The target was a bacterial helix-turn-helix domain-containing protein.

Target sequence: MEPITMRVPEACRYVGISRSTLYVLIADGEIEIVKLGSSTLVLTDSLRKLIDRRREPTSDHAAKRDASVN

Starting nanobody, numbered sequentially along the chain: EVQLLESGGGEVQPGGSLRLSCAASGFTFSSYAMSWYRQAPGKQREWVSTIFTDSDAVYAESVKGRFTISRDNAKNTLYLQMSSLRAEDTAVYYCARGAEQGYGNPMDGRRVWGQGTLVTVKP

Predicted structure:
Amino acid sequence: MEPITMRVPEACRYVGISRSTLYVLIADGEIEIVKLGSSTLVLTDSLRKLIDRRREPTSDHAAKRDASVN
Amino acid sequence: EVQLLESGGGEVQPGGSLRLSCAASGFTFSSYAMSWYRQAPGKQREWVSTIFTDSDAVYAESVKGRFTISRDNAKNTLYLQMSSLRAEDTAVYYCARGAEQGYGNPMDGRRVWGQGTLVTVKP
């Protein structure tokens, strides 16, 4: 069972990205956080959703979506 | 319309200090996370620091302990106090508006950029 939230170091390890990349994504609203006291907790589900949005299917859905949006 | 205008850049010796400012207009400044980025010649733009609406701040490891981000919501102004400057800090520094803090879908937090202010740390 995965935790509902993670601290920043764990979130970076979980998705395999740098701390800098994580904070860029947080600042851009791509990753959700919760402030609990002085702690910054990253919502696990938002990390999974970010990765799911970036997965390349074996079909052409992701590549053709970029072309067809315009 | 949203506008961000950076100022305070210039030339400084290694070990010196500068304070950058970013005047914001066209949005509710106090409701947004605000960030500084920088871009050195021939390199990708890199994140420097973010300050959230509760004034909590986070920093890239390369600047932690040397740079301080702050905001003045009454003046709609973002600041970056830089100290102990090094040659590798030479870059164009950009103010950026991040996501609106609060409810809703975070994907709608489109980043808005200023025009940048050049910081040169002389060798």

All structures, and all judgements of whether a substitution strengthened, weakened or preserved binding, were computed rather than measured.

## Design 1: G104Y

G104Y, in CDR3, was predicted to improve binding. The starting nanobody had no reliable placement on the target, whereas this design docked with Tyr104 against target Glu30, Ile31, Glu32 and Ser46. The ring probably supplied a packing surface that glycine lacks. This became the working design.

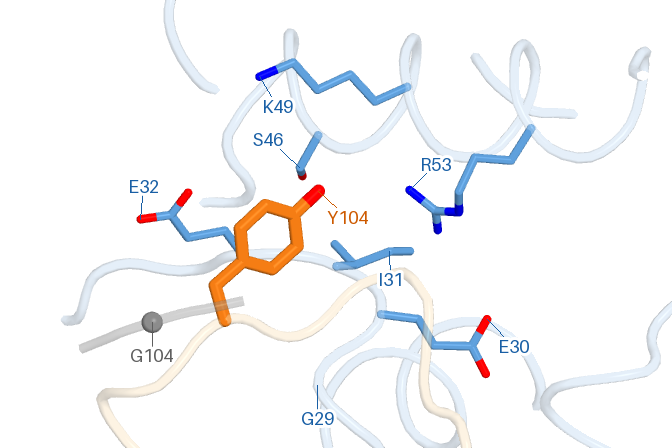
G104Y near target Glu30, Ile31, Glu32 and Ser46, with the old residue superposed in gray, the new in orange and target residues in blue. Dashes in these pictures mark polar contacts in a single prediction; the description keeps to bonds found in a majority of the models.

## Design 2: R111Y

R111Y, in CDR3, lowered predicted affinity sharply. Arg111 had lain against target Asp28 and formed a salt bridge with it; with tyrosine, the binder could not be placed reliably. Loss of the charge pair was the likely cause, and arginine was retained.

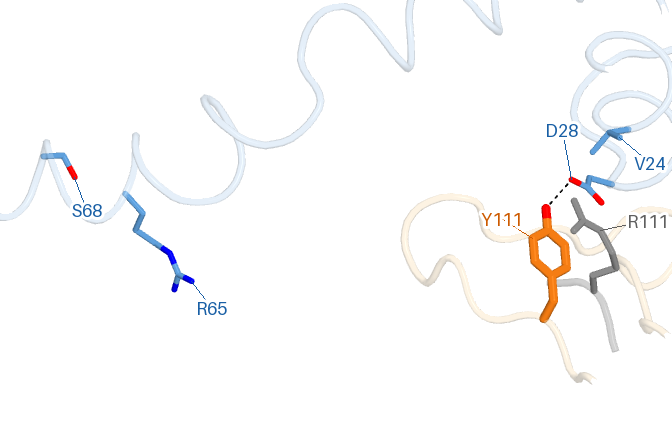
R111Y with target Val24, Asp28, Arg65 and Ser68.

## Design 3: N105Q

The CDR3 substitution N105Q left predicted affinity about the same. Both residues made a main-chain hydrogen bond to the backbone of target Gly29, an interaction that needs no particular side chain. Elsewhere, binder Glu61 lost its salt bridge to target Arg19. The substitution was not adopted.

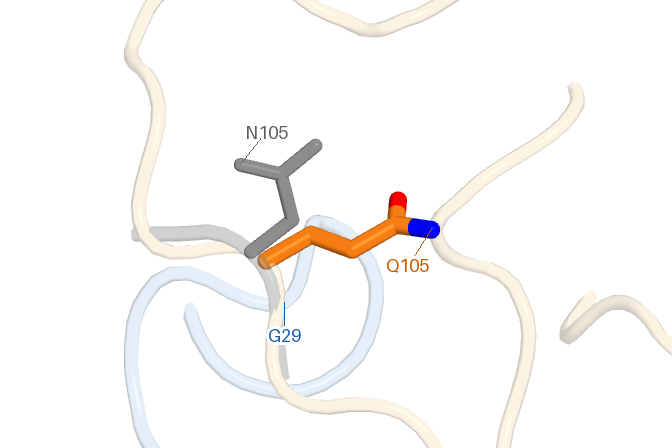
N105Q beside target Gly29.

## Design 4: Y104N and R111S

Together, Y104N and R111S gave a poorer predicted binder, which was set aside. Small polar residues replaced both the ring resting on target Glu30 to Glu32 and the charge paired with target Asp28, and no dependable pose remained. Either loss could have contributed.

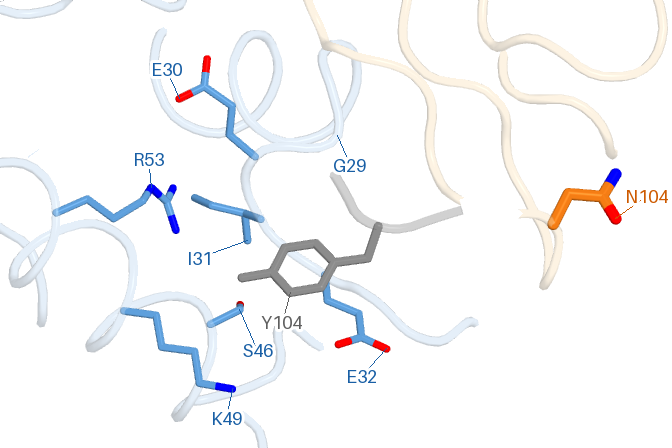
Y104N overlaid on the earlier pose, near target Glu30, Ile31 and Glu32.

## Design 5: D56R

D56R, in CDR2, was predicted to impair binding severely. Asp56 had formed a salt bridge with target Lys35, and the variant had no credible docking. Reversing the charge presumably turned attraction into repulsion, and aspartate stayed.

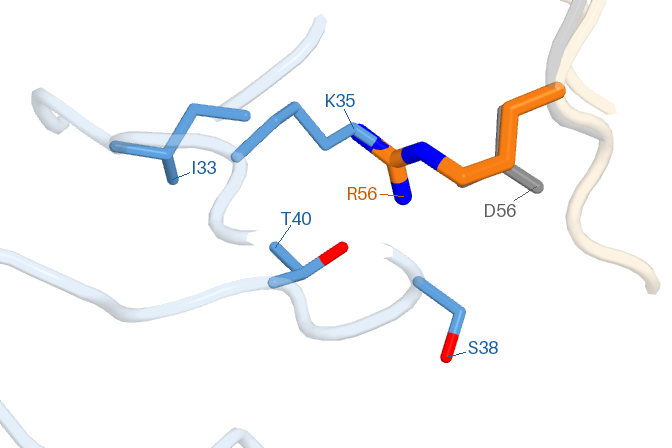
D56R overlaid on the earlier pose, near target Ile33, Lys35 and Ser38.

## Design 6: F52Y and Y59M

With F52Y and Y59M in CDR2, predicted affinity was far lower. Binder Phe52 had packed against target Ile26, and binder Tyr59 had made a backbone hydrogen bond to target Arg19. The variant's placement was uncertain. A new hydroxyl may have suited the hydrophobic contact poorly, but the two effects could not be separated. Neither substitution was kept.

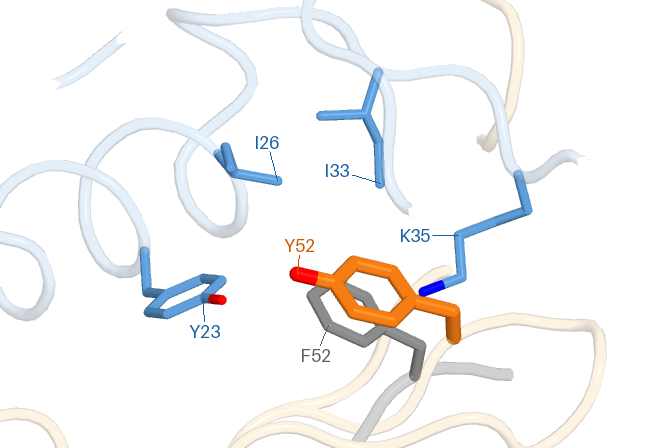
F52Y among target Tyr23, Ile26, Ile33 and Lys35.

## Design 7: Y104E and G109D

The CDR3 pair Y104E and G109D produced a much poorer predicted binder and was discarded. Binder Tyr104 had rested on a stretch including target Glu30 and Glu32, while binder Gly109 had grazed target Asp28 and Glu30. No reliable pose emerged, plausibly because two carboxylates now faced an acidic surface.

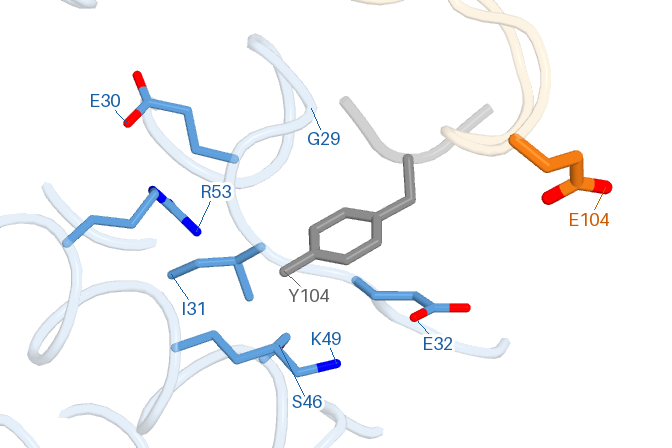
Y104E overlaid on the earlier pose, near target Glu30, Glu32 and Ser46.

## Design 8: N105L

N105L made little difference to predicted binding. Leucine only brushed target Gly29, where asparagine had made a backbone hydrogen bond, and binder Tyr104 lost its packing with target Ile31. Position 105 thus appeared to tolerate a nonpolar side chain, but the working design was unchanged.

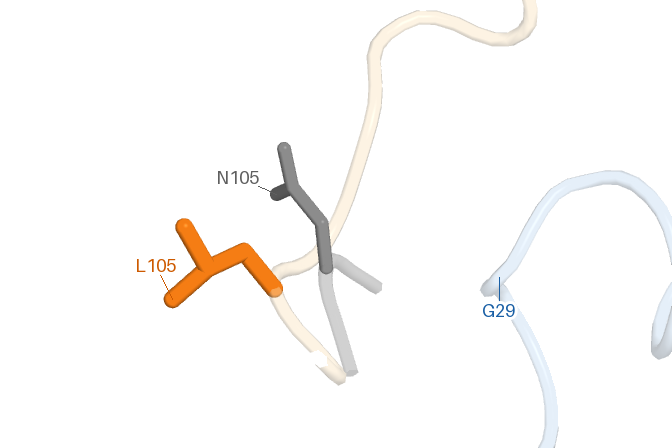
N105L beside target Gly29.

## Design 9: S35L

Predicted affinity fell with S35L, in CDR1. Ser35 had made glancing contact with target Ala27, and the leucine variant could not be docked with confidence. There may have been too little room for a branched side chain. Serine was retained.

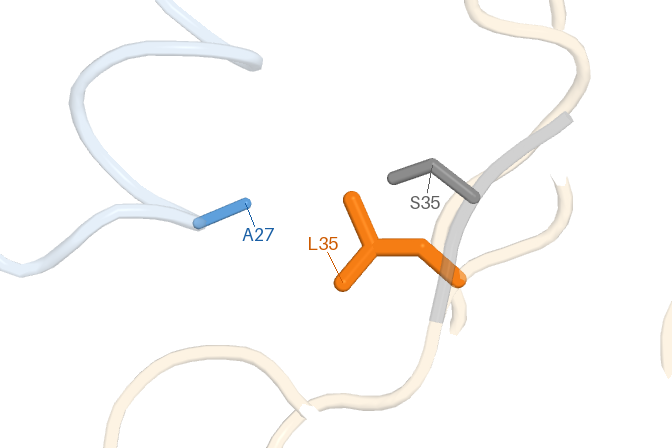
S35L beside target Ala27.

## Design 10: G98Y and G109D

G98Y and G109D, both in CDR3, were predicted to impair binding greatly and were dropped. Both glycines had lightly touched target Asp28, and their replacement left no trustworthy pose. Crowding by tyrosine, repulsion of aspartate or altered loop geometry could each have been responsible.

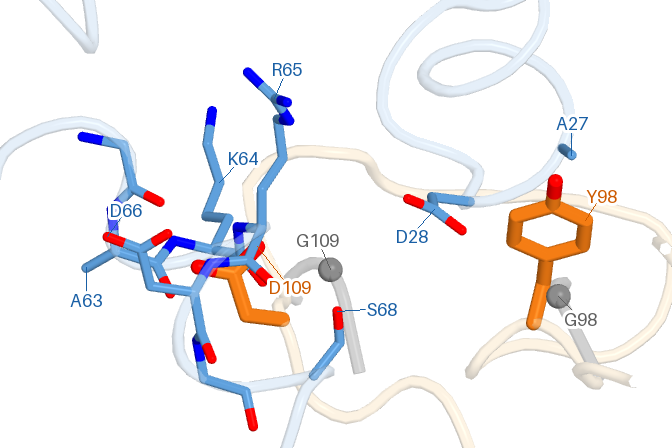
G98Y and G109D overlaid on the earlier pose, near target Ala27, Asp28 and Ala62 to Ser68.

## Design 11: P106R and M107R

P106R and M107R, both in CDR3, raised predicted affinity greatly, and the pair entered the working design. Pro106 had contacted target Arg53 through packing and a backbone hydrogen bond; Arg106 instead bonded, backbone to backbone, with target Gly29. Met107 had only skimmed target Arg53, whereas Arg107 lay near target Arg54 and Arg65, normally an unfavorable arrangement. Binder Asn105 gained a hydrogen bond to target Ser46, and binder Tyr104 lost packing with target Glu30 and Ile31.

These contacts did not readily explain so large a gain. Added positive charge may have complemented the target's acidic stretch from Asp28 to Glu32, but neither substitution could be credited alone.

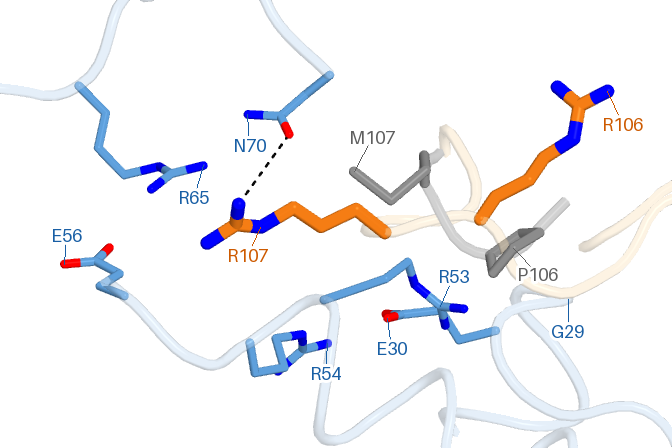
P106R and M107R with target Gly29, Glu30, Arg53, Arg54 and Arg65.

## Design 12: S35I and Y59M

Combining S35I in CDR1 with Y59M in CDR2 gave a far poorer predicted binder, which was not pursued. The original residues had lain by target Ala27 and Arg19, respectively, and the variant had no dependable placement. The result echoed Designs 6 and 9 without isolating either substitution.

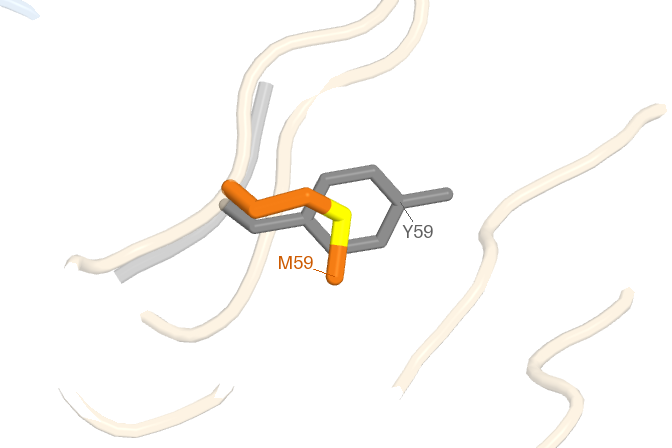
Y59M, with no target residue near enough to be drawn.

## Design 13: R107W

R107W was predicted to impair binding. Tryptophan packed against target Asp28 and Glu30, where arginine had sat near like charges, and binder Arg106 lost its hydrogen bond to target Gly29. Since added packing did not help, the positive charge or the loop shape it supported may have mattered more. Arg107 was kept.

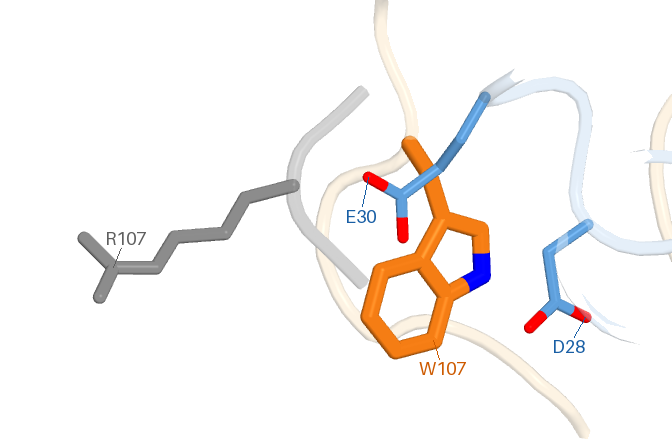
R107W near target Asp28 and Glu30, with the old binder superposed on the new pose.

## Design 14: A33M

A33M, in CDR1, yielded a better predicted binder and was carried forward. Alanine had scarcely reached target Ala27, whereas methionine packed against both Ile26 and Ala27, and binder Phe52 gained contact with target Ile33. The flexible, nonpolar side chain probably filled spare space. This apparently outweighed the loss of binder Thr50's packing with target Ala27 and of the hydrogen bonds from binder Asn105 and Arg106 to target Ser46 and Gly29.

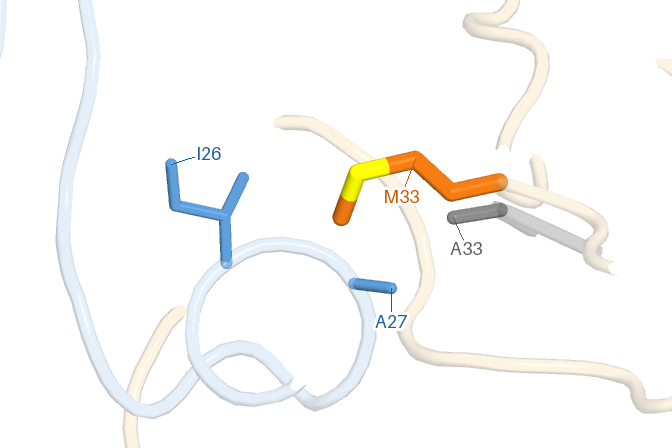
A33M beside target Ile26 and Ala27.

## Design 15: Y104R

Predicted affinity was lower with Y104R. Tyrosine's packing across target Gly29, Ile31 and Glu32 gave way to a salt bridge with Glu32. Binder Phe52 gained contact with target Tyr23, but binder Asp56 and Ala99 lost packing with target Lys35 and Asp28, respectively. A charge pair seemed a poor exchange for the broad ring, and tyrosine remained.

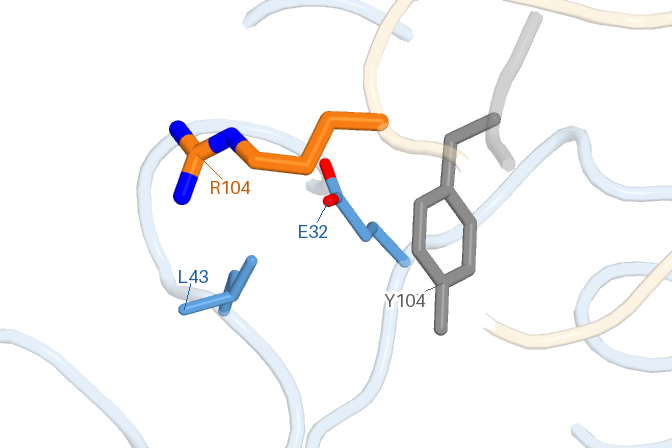
Y104R near target Glu32 and Leu43, with the old binder superposed on the new pose.

## Design 16: V58F and N105S

V58F in CDR2 with N105S in CDR3 was predicted to impair binding severely, and neither was adopted. Phe58 lay against target Tyr23 as valine had, while Ser105 turned a marginal contact with target Gly29 into a backbone hydrogen bond. Target Lys35 gained a salt bridge to binder Asp54 and lost packing with binder Asp56. The contacts left the decline unexplained, although the earlier tolerance at position 105 made phenylalanine's bulk a possible cause.

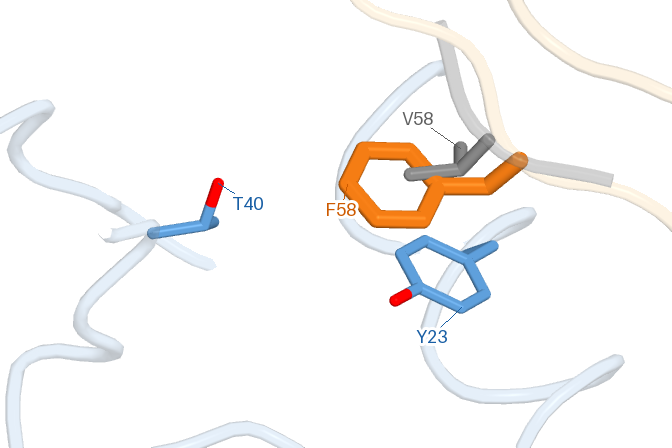
V58F with target Tyr23 and Thr40.

## The resulting interface

The best design overall was Design 14, carrying A33M, G104Y, P106R and M107R. It was a far better predicted binder than the start, and its interface was modelled with moderate confidence.

Final sequence: EVQLLESGGGEVQPGGSLRLSCAASGFTFSSYMMSWYRQAPGKQREWVSTIFTDSDAVYAESVKGRFTISRDNAKNTLYLQMSSLRAEDTAVYYCARGAEQGYYNRRDGRRVWGQGTLVTVKP

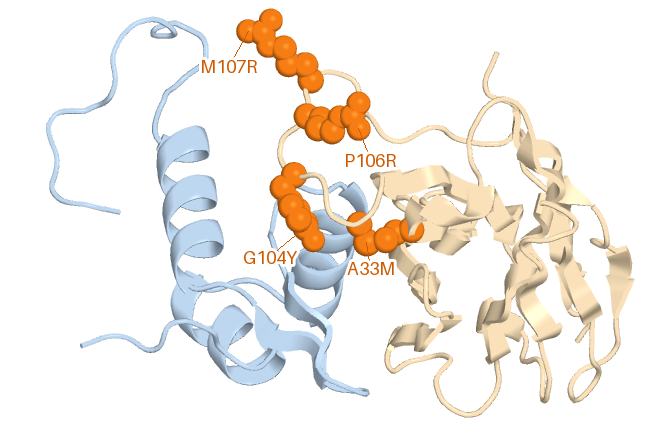
The final complex, with the target in pale blue, the binder in pale orange and the substituted side chains as orange spheres.

The predictions favored nonpolar packing along the target helix from Ser20 to Ala27, supplied by binder Met33, Phe52 and Val58 and the framework residues Tyr37 and Trp47. Around it, binder Asp56, Glu61 and Arg111 formed salt bridges with target Lys35, Arg19 and Asp28, although binder Lys64 also lay near Arg19. Backbone hydrogen bonds joined binder Tyr59 and Ala99 to target Arg19 and Ala27. In CDR3, the predictions preferred an aromatic ring at 104 and the arginine pair at 106 and 107, while 105 tolerated glutamine or leucine.

They disfavored reversing the charge at binder position 56, replacing Arg107 or Arg111 with an aromatic residue, exchanging Tyr104 for arginine and enlarging Ser35. Acidic residues at 104 and 109, larger ones at 52, 58 and 98, and methionine at 59 also appeared best avoided, though that evidence came only from paired substitutions.